Antibody substitutions against a Mycolicibacterium SnoaL-like domain protein

An arginine on one helix of the target, a SnoaL-like domain protein from Mycolicibacterium, meets several residues of an antibody's light chain. Aspartates and an isoleucine on that helix face the heavy chain, with nearby loops and strands completing the site.

Target sequence: MTTAEQARALIGSFAEALNRRDASALASLFTEDADFVDFRGHWLRGRPAIRDGHIRAFDGLLAAGTTTWRDVTVDDLGHGLLVCHGLWTIAAHEHPDGSHVPERQGVITFLIESTADGLRIRAGQNTEQT

Starting antibody Fv: VH: QVQLQQSRAELARPGASVKMSCKASGYTFTSKSIQWVKQRPGQALEWIGYIVIGDGYTKNNQKFKDKATLTADKSSSTAYMQLSSLTSDDSAVYYCARLYYGGSYWGQGTTLTVSS VL: DIVLTQSPAILSVTPGDSVSLSCRASQSVIDDLHWYQQRSHESPRLLITYTSYSASGIPSRFSGNGSGTDFTLNINSVETEDFGMYFCQQRYTEPYTFGGGTKLEIK

Modelled complex:
Amino acid sequence: MTTAEQARALIGSFAEALNRRDASALASLFTEDADFVDFRGHWLRGRPAIRDGHIRAFDGLLAAGTTTWRDVTVDDLGHGLLVCHGLWTIAAHEHPDGSHVPERQGVITFLIESTADGLRIRAGQNTEQT
Amino acid sequence: QVQLQQSRAELARPGASVKMSCKASGYTFTSKSIQWVKQRPGQALEWIGYIVIGDGYTKNNQKFKDKATLTADKSSSTAYMQLSSLTSDDSAVYYCARLYYGGSYWGQGTTLTVSS
Amino acid sequence: DIVLTQSPAILSVTPGDSVSLSCRASQSVIDDLHWYQQRSHESPRLLITYTSYSASGIPSRFSGNGSGTDFTLNINSVETEDFGMYFCQQRYTEPYTFGGGTKLEIK
């Protein structure tokens, strides 16, 4: 697989972990010292905080729904670094209590780093489009 | 719908340990974290920690690190909290709760009385 | 730990009055602030999540606003079933913390 194909696979794994509500699997996609800023502006510093923050999200706004990518762009910067953008959609759905959630869309910027164990997310920033 | 059924009230002596349970039932397709909360009579709620039933991951309030041990049995969808080295300060109602967007499910509470 | 300070400690009102309850955080929690009601001898019930979003089944007379460190729960036209304790909670960072509560009681 090319480096770009590996980056797309990593970003695919990100959505798969969200859709399983698997915070441990999600956090394992990041470097130990990674940063993630969620769409509400929570700054999660380090892999443990990224895990804990997504447990909270899966207990809240991400409790239901299916995340898909409308598009994924990959820009290989060289030196083992890539900048990627994932354009996400969560289709309209219902929470367990029957409340309606309309379709949501947004963009995640990923900084991806080559490591001894393969590609990992070094930083991410999620912005929801209103 | 999710329901949380907690174990019966406990009476214990200082220095003992007790283990209480929280059984989850109903359909769910969301996170299986179970929160634990302490409330002494007439006082505010105090967060103890949570456990993710699916993989046993826990996060504890450091205040309760040596007091409360959270475990789970995935096959029965039951979370447990063991309180050790009991003192009168541990006399309280203990709630389990499951959070989700737009709501929360709370157990009925388990009352612990620690007396000599 | 993030300290949440609720005021007033006790609020005595007549049914039909409109009231506001305050919750102040010792540091920013952005919007990750939630309000619970607890009637005597009952488990807590979520009223408002993420500052201003009503929980499922909550009457429209309950509303919330604020951001950062300063948050308000509003109850328009208090009804007799509204008397009891009200707590705010932050889930921005562990340990999650609750405010000390406001008792809403009949005048």

Every structure and outcome here is a prediction, with no binding measurements behind it. Residues are numbered sequentially along each chain, not by an antibody scheme. Each trial is compared with the parent, the best design so far.

Trial 1. Problem: What follows from changing light-chain Tyr92 to Asn in CDR-L3? Solution: The variant ranks worse. Tyrosine packs on target His42 and hydrogen-bonds through its backbone to target Arg56. The variant has no reliable pose, but a small amide plausibly covers the histidine less well than a ring.

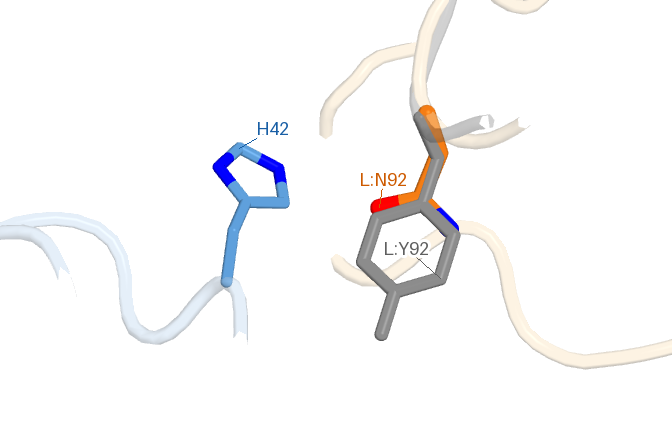
Light-chain Tyr92 to Asn near target His42, with the old side chain gray, the new one orange and the target blue. Only one of the repeated predictions is pictured each time, with dashes for its possible hydrogen bonds; the text follows the consensus of the predictions, so the two can differ.

Trial 2. Problem: How does light-chain Tyr50 to Phe fare in CDR-L2? Solution: It is predicted to be deleterious. Tyrosine lies against target Arg40. Phenylalanine lacks only the hydroxyl, so that group may matter, though the new pose is too uncertain to show how.

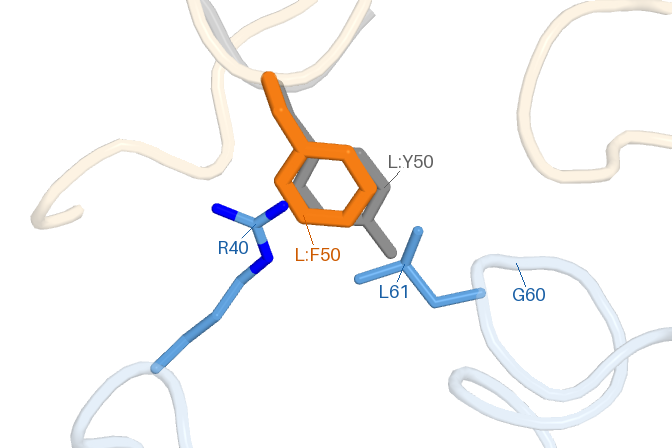
Light-chain Tyr50 to Phe, with target Arg40, Gly60 and Leu61.

Trial 3. Problem: What is the joint effect of heavy-chain Ser31 to Leu, Tyr57 to Gly and Lys59 to Arg? Solution: Predicted affinity falls. In the parent, Ser31 in CDR-H1 touches target Phe58 and hydrogen-bonds to target Asp59. In CDR-H2, Tyr57 packs on target Arg51 and Ile55 and hydrogen-bonds to target Asp52, with which Lys59 forms a salt bridge. Losing the ring could be costly, but the pose is unresolved and no substitution is isolated.

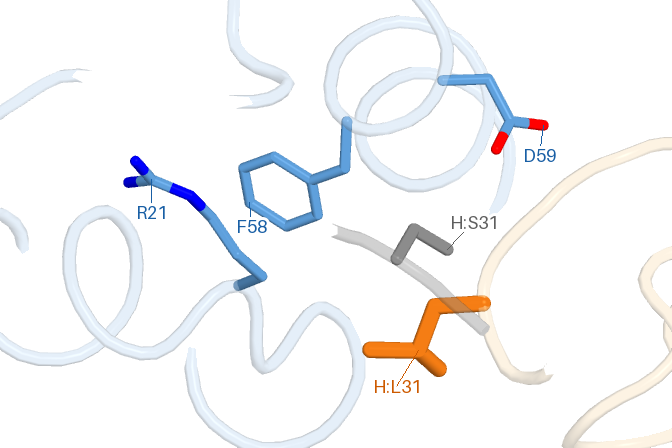
Heavy-chain Ser31 to Leu, with target Arg21, Phe58 and Asp59.

Trial 4. Problem: What about light-chain Tyr50 to Trp? Solution: Computed binding goes down. Tryptophan offers target Arg40 a broader ring, yet the model cannot place the variant with confidence. Together with trial 2, this suggests that aromatic character alone is insufficient here.

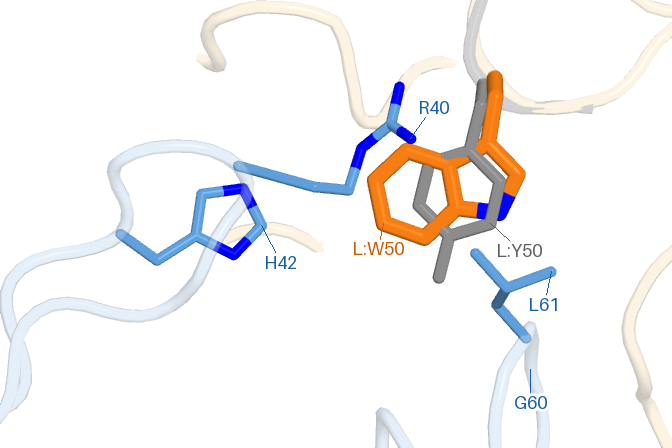
Light-chain Tyr50 to Trp, with target Arg40, His42, Gly60 and Leu61.

Trial 5. Problem: How does the complex respond to heavy-chain Tyr100 to Trp in CDR-H3? Solution: The substitution is predicted to destabilize it. Tyrosine packs on target Asp97 and shares a backbone hydrogen bond with target Asp59. The larger ring may fit poorly, although no dependable pose confirms this.

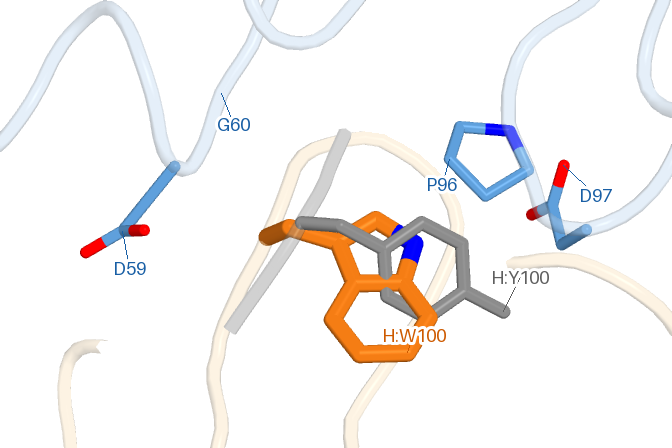
Heavy-chain Tyr100 to Trp, with target Asp59, Gly60, Pro96 and Asp97.

Trial 6. Problem: What does light-chain Asp32 to Ile do in CDR-L1? Solution: This design ranks worse. The aspartate has no steady target contact in the parent and the variant's pose is uncertain, so contacts offer no explanation. Losing negative charge near the target's arginines is one possibility.

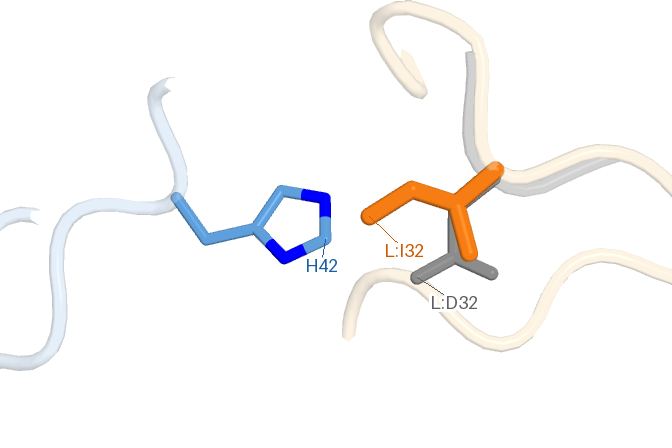
Light-chain Asp32 to Ile near target His42, with the variant laid onto the earlier pose.

Trial 7. Problem: What comes of heavy-chain Leu99 to Ala in CDR-H3? Solution: Predicted affinity rises, and this becomes the parent. Both residues only graze target Asp59. However, heavy-chain Tyr100 gains packing on target Pro96 and light-chain Tyr50 on target Leu61, while heavy-chain Tyr101 loses its backbone hydrogen bond to target Asp59. The smaller side chain may let the loop settle differently.

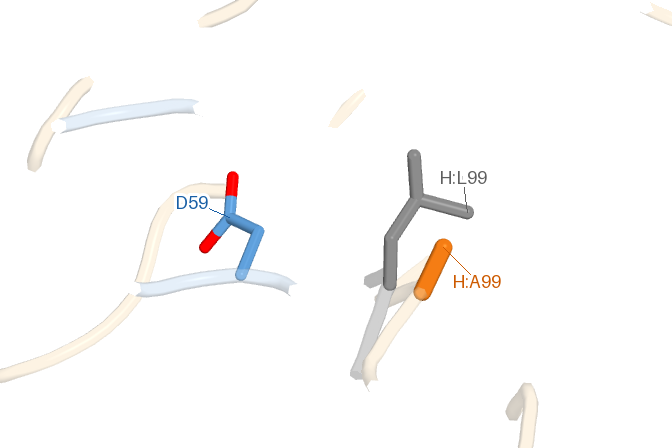
Heavy-chain Leu99 to Ala beside target Asp59.

Trial 8. Problem: How does heavy-chain Thr30 to Pro affect the design? Solution: It is predicted to be beneficial and joins Ala99 in the parent. Neither residue steadily touches the target, leaving the gain unexplained by contacts. Proline restricts the backbone and might hold CDR-H1 in a useful shape.

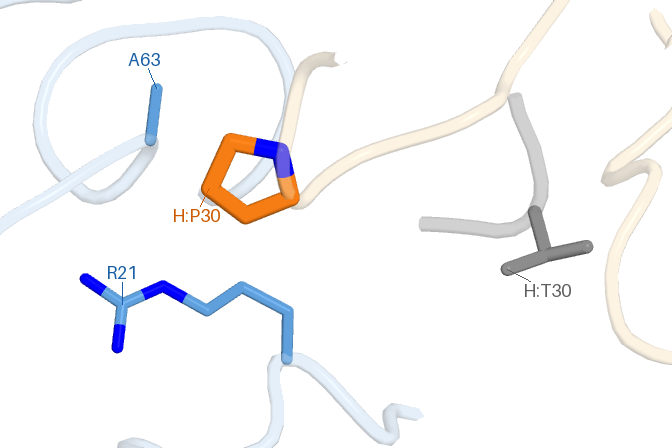
Heavy-chain Thr30 to Pro near target Arg21 and Ala63, with the old binder laid onto the new pose.

Trial 9. Problem: What happens with light-chain Tyr92 to Phe? Solution: The substitution is predicted to be neutral and is not kept. Phenylalanine preserves both the packing on target His42 and the backbone hydrogen bond to target Arg56. Given the asparagine result, the ring appears to matter more than the hydroxyl.

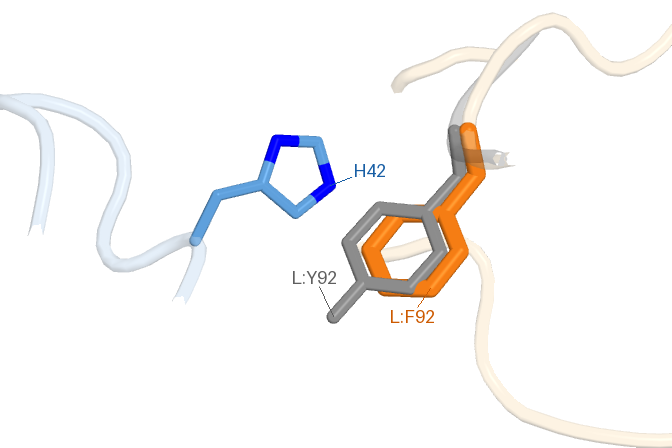
Light-chain Tyr92 to Phe beside target His42.

Trial 10. Problem: How does heavy-chain Tyr100 to Arg compare? Solution: It ranks far worse. The backbone hydrogen bond to target Asp59 survives, but packing on target Pro96 and Asp97 disappears, and arginine forms no salt bridge with either aspartate. Since tryptophan also ranks worse, tyrosine's particular shape and polarity seem to suit this spot.

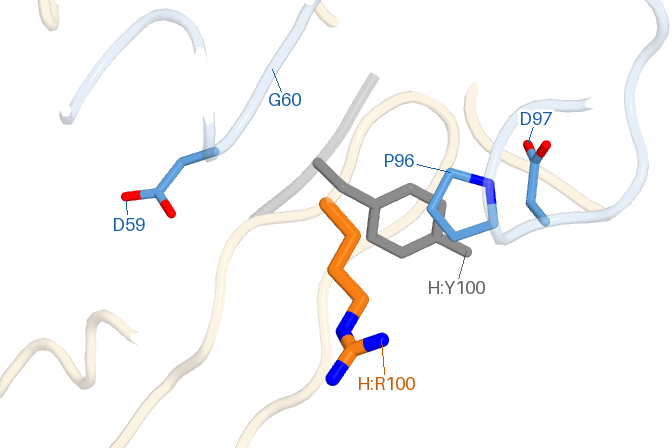
Heavy-chain Tyr100 to Arg, with target Asp59, Gly60, Pro96 and Asp97.

Trial 11. Problem: What is the effect of light-chain Ser56 to Tyr in CDR-L2? Solution: Computed binding holds about level, so serine stays. A glancing contact with target Asp97 becomes fuller packing, but covering this charged loop residue apparently adds little.

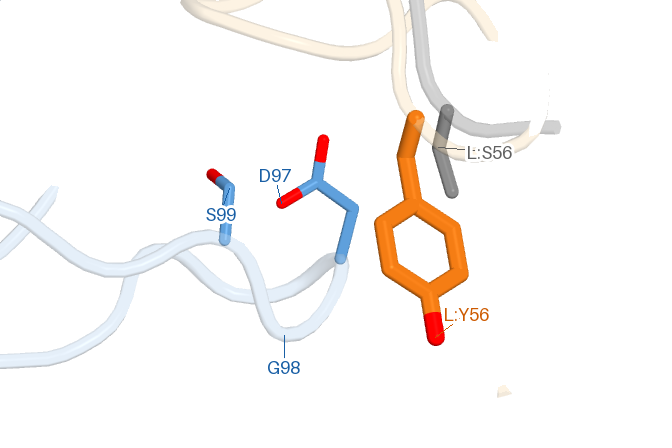
Light-chain Ser56 to Tyr, with target Asp97, Gly98 and Ser99.

Trial 12. Problem: Where does heavy-chain Ser31 to Gly leave the design? Solution: It ranks about the same, and the parent stands. Serine packs on target Phe58, whereas glycine only brushes that residue and target Arg21. The serine side chain probably contributes little.

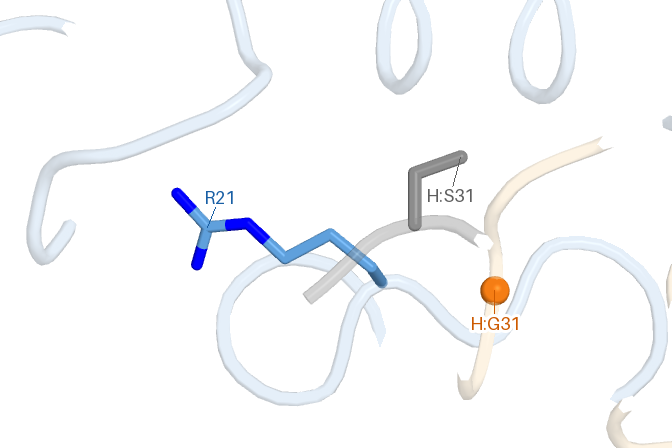
Heavy-chain Ser31 to Gly near target Arg21, with the old binder laid onto the new pose.

Trial 13. Problem: What results from combining heavy-chain Gly103 to Leu with light-chain Tyr92 to Phe and Glu94 to Pro? Solution: Predicted affinity rises sharply, and all three enter the parent. Heavy-chain position 103 has no steady target contact before or after, and light-chain Phe92 keeps tyrosine's contacts. Light-chain Glu94 forms a salt bridge with target Arg56 but sits near the like charge of target Asp52; proline gives up the bridge and packs on that aspartate.

Elsewhere, heavy-chain Ala99 now packs on target Asp59, and heavy-chain Tyr100 trades target Pro96 for packing and a hydrogen bond with target His95. Light-chain Tyr50 and Tyr96 lose packing on target Leu61 and Arg56, respectively. Relief of charge repulsion is a plausible cause, but although Phe92 alone is neutral, the shares of Pro94 and Leu103 cannot be separated.

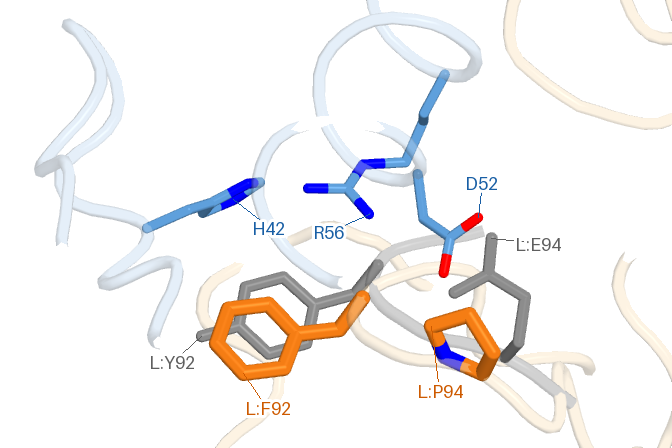
Light-chain Tyr92 to Phe and Glu94 to Pro, with target His42, Asp52 and Arg56.

Trial 14. Problem: What does heavy-chain Phe29 to Thr bring in CDR-H1? Solution: Predicted affinity hardly moves, and phenylalanine is retained. Its ring rests on target Ala63 and Pro96, while threonine makes no steady contact. That packing therefore looks dispensable.

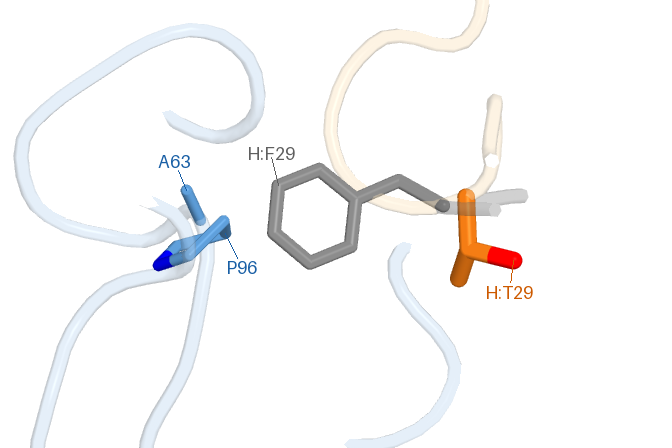
Heavy-chain Phe29 to Thr, with target Ala63 and Pro96.

Trial 15. Problem: How do heavy-chain Phe29 to Ala, heavy-chain Tyr50 to Arg and light-chain Tyr50 to Trp fare together? Solution: They are predicted to destabilize the complex. Alanine loses the packing on target Ala63 and Pro96. Arginine, in CDR-H2, still packs on target Ile55 and replaces a hydrogen bond to target Asp52 with a salt bridge. Tryptophan contacts target Leu61 as well as Arg40.

Among other shifts, heavy-chain Arg98 gains a salt bridge with target Asp59, and heavy-chain Asp55 loses its hydrogen bond to target Ser24. Trial 4 makes tryptophan a suspect, but the cause is not isolated here.

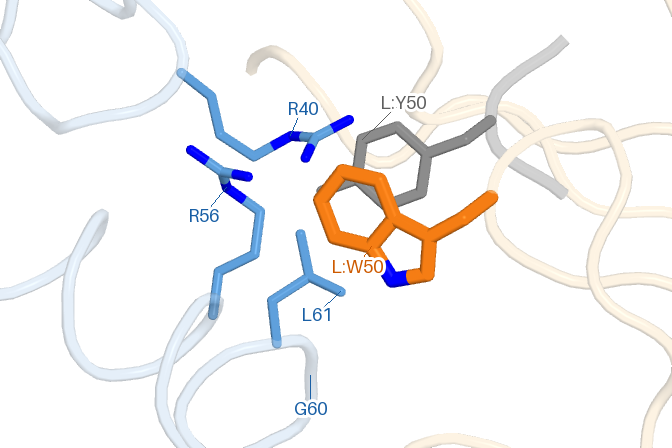
Light-chain Tyr50 to Trp, with target Arg40, Arg56, Gly60 and Leu61.

Trial 16. Problem: What follows from light-chain Arg91 to Asp in CDR-L3? Solution: The charge reversal is predicted to be neutral and is set aside. The hydrogen bond to target Arg56 persists, as it uses the backbone, and aspartate adds packing there. Light-chain Asp32 gains a salt bridge with target Arg40, while light-chain Tyr96 loses its hydrogen bond to target Arg56. These changes may offset one another.

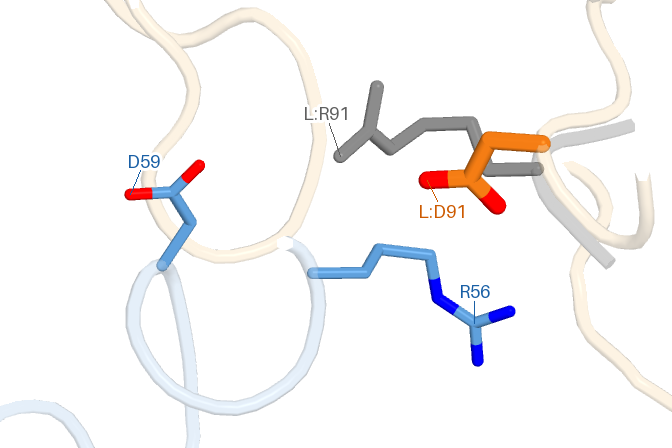
Light-chain Arg91 to Asp, with target Arg56 and Asp59.

Trial 17. Problem: How does light-chain Asp32 to Gln perform? Solution: Computed binding goes down steeply. In this parent, aspartate forms a salt bridge with target Arg56; neutral glutamine packs on target His42 instead. Light-chain Tyr96 also loses its hydrogen bond to target Arg56, but that loss is tolerated in trial 16. With isoleucine also ranking worse, the negative charge seems important.

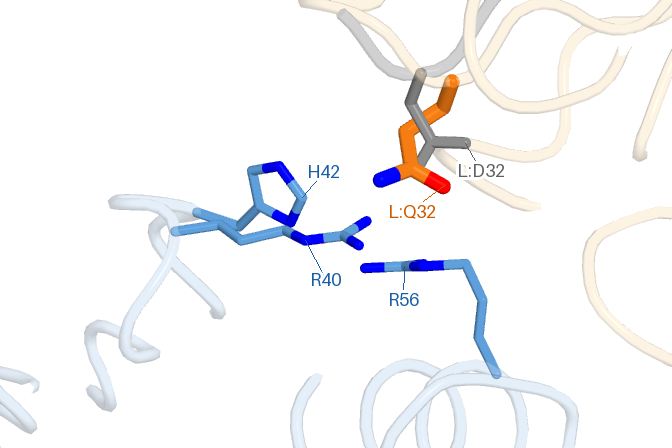
Light-chain Asp32 to Gln, with target Arg40, His42 and Arg56.

The best design comes from trial 13 and carries heavy-chain Pro30, Ala99 and Leu103 with light-chain Phe92 and Pro94. It ranks far better than the start, and its interface is predicted with confidence.

Final antibody Fv: VH: QVQLQQSRAELARPGASVKMSCKASGYTFPSKSIQWVKQRPGQALEWIGYIVIGDGYTKNNQKFKDKATLTADKSSSTAYMQLSSLTSDDSAVYYCARAYYGLSYWGQGTTLTVSS VL: DIVLTQSPAILSVTPGDSVSLSCRASQSVIDDLHWYQQRSHESPRLLITYTSYSASGIPSRFSGNGSGTDFTLNINSVETEDFGMYFCQQRFTPPYTFGGGTKLEIK

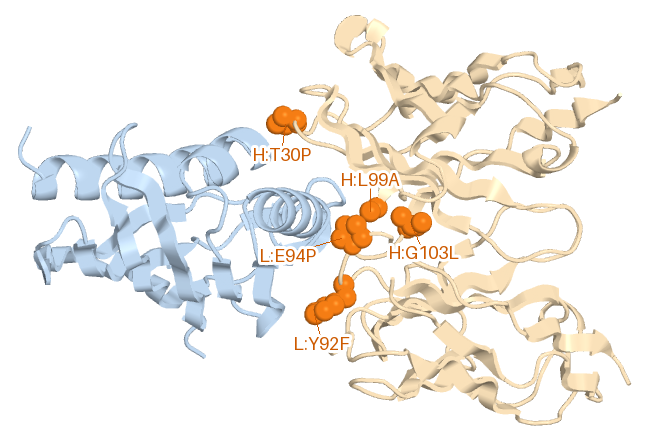
The final complex, with the target pale blue, the binder pale orange and side chains that differ from the start as orange spheres.

On the light chain, the predictions favor an acidic residue at 32 facing target Arg56, a Tyr or Phe ring at 92 against target His42, and tyrosine at 50 against target Arg40. Uncharged proline at 94, beside target Asp52, is favored as part of a combination, together with heavy-chain Leu103.

On the heavy chain, they favor proline at 30, small alanine at 99 beside target Asp59, and tyrosine at 100, which in the final model hydrogen-bonds to target His95, Asp97 and Ser99. Heavy-chain Tyr50, Tyr57 and Lys59 engage the helix around target Asp52 and Ile55, though none is tested alone. Heavy-chain positions 29 and 31 and light-chain positions 56 and 91 appear more tolerant.

The predictions argue against neutralizing light-chain Asp32, losing the ring at light-chain 92, or replacing light-chain Tyr50 or heavy-chain Tyr100, even with another aromatic residue.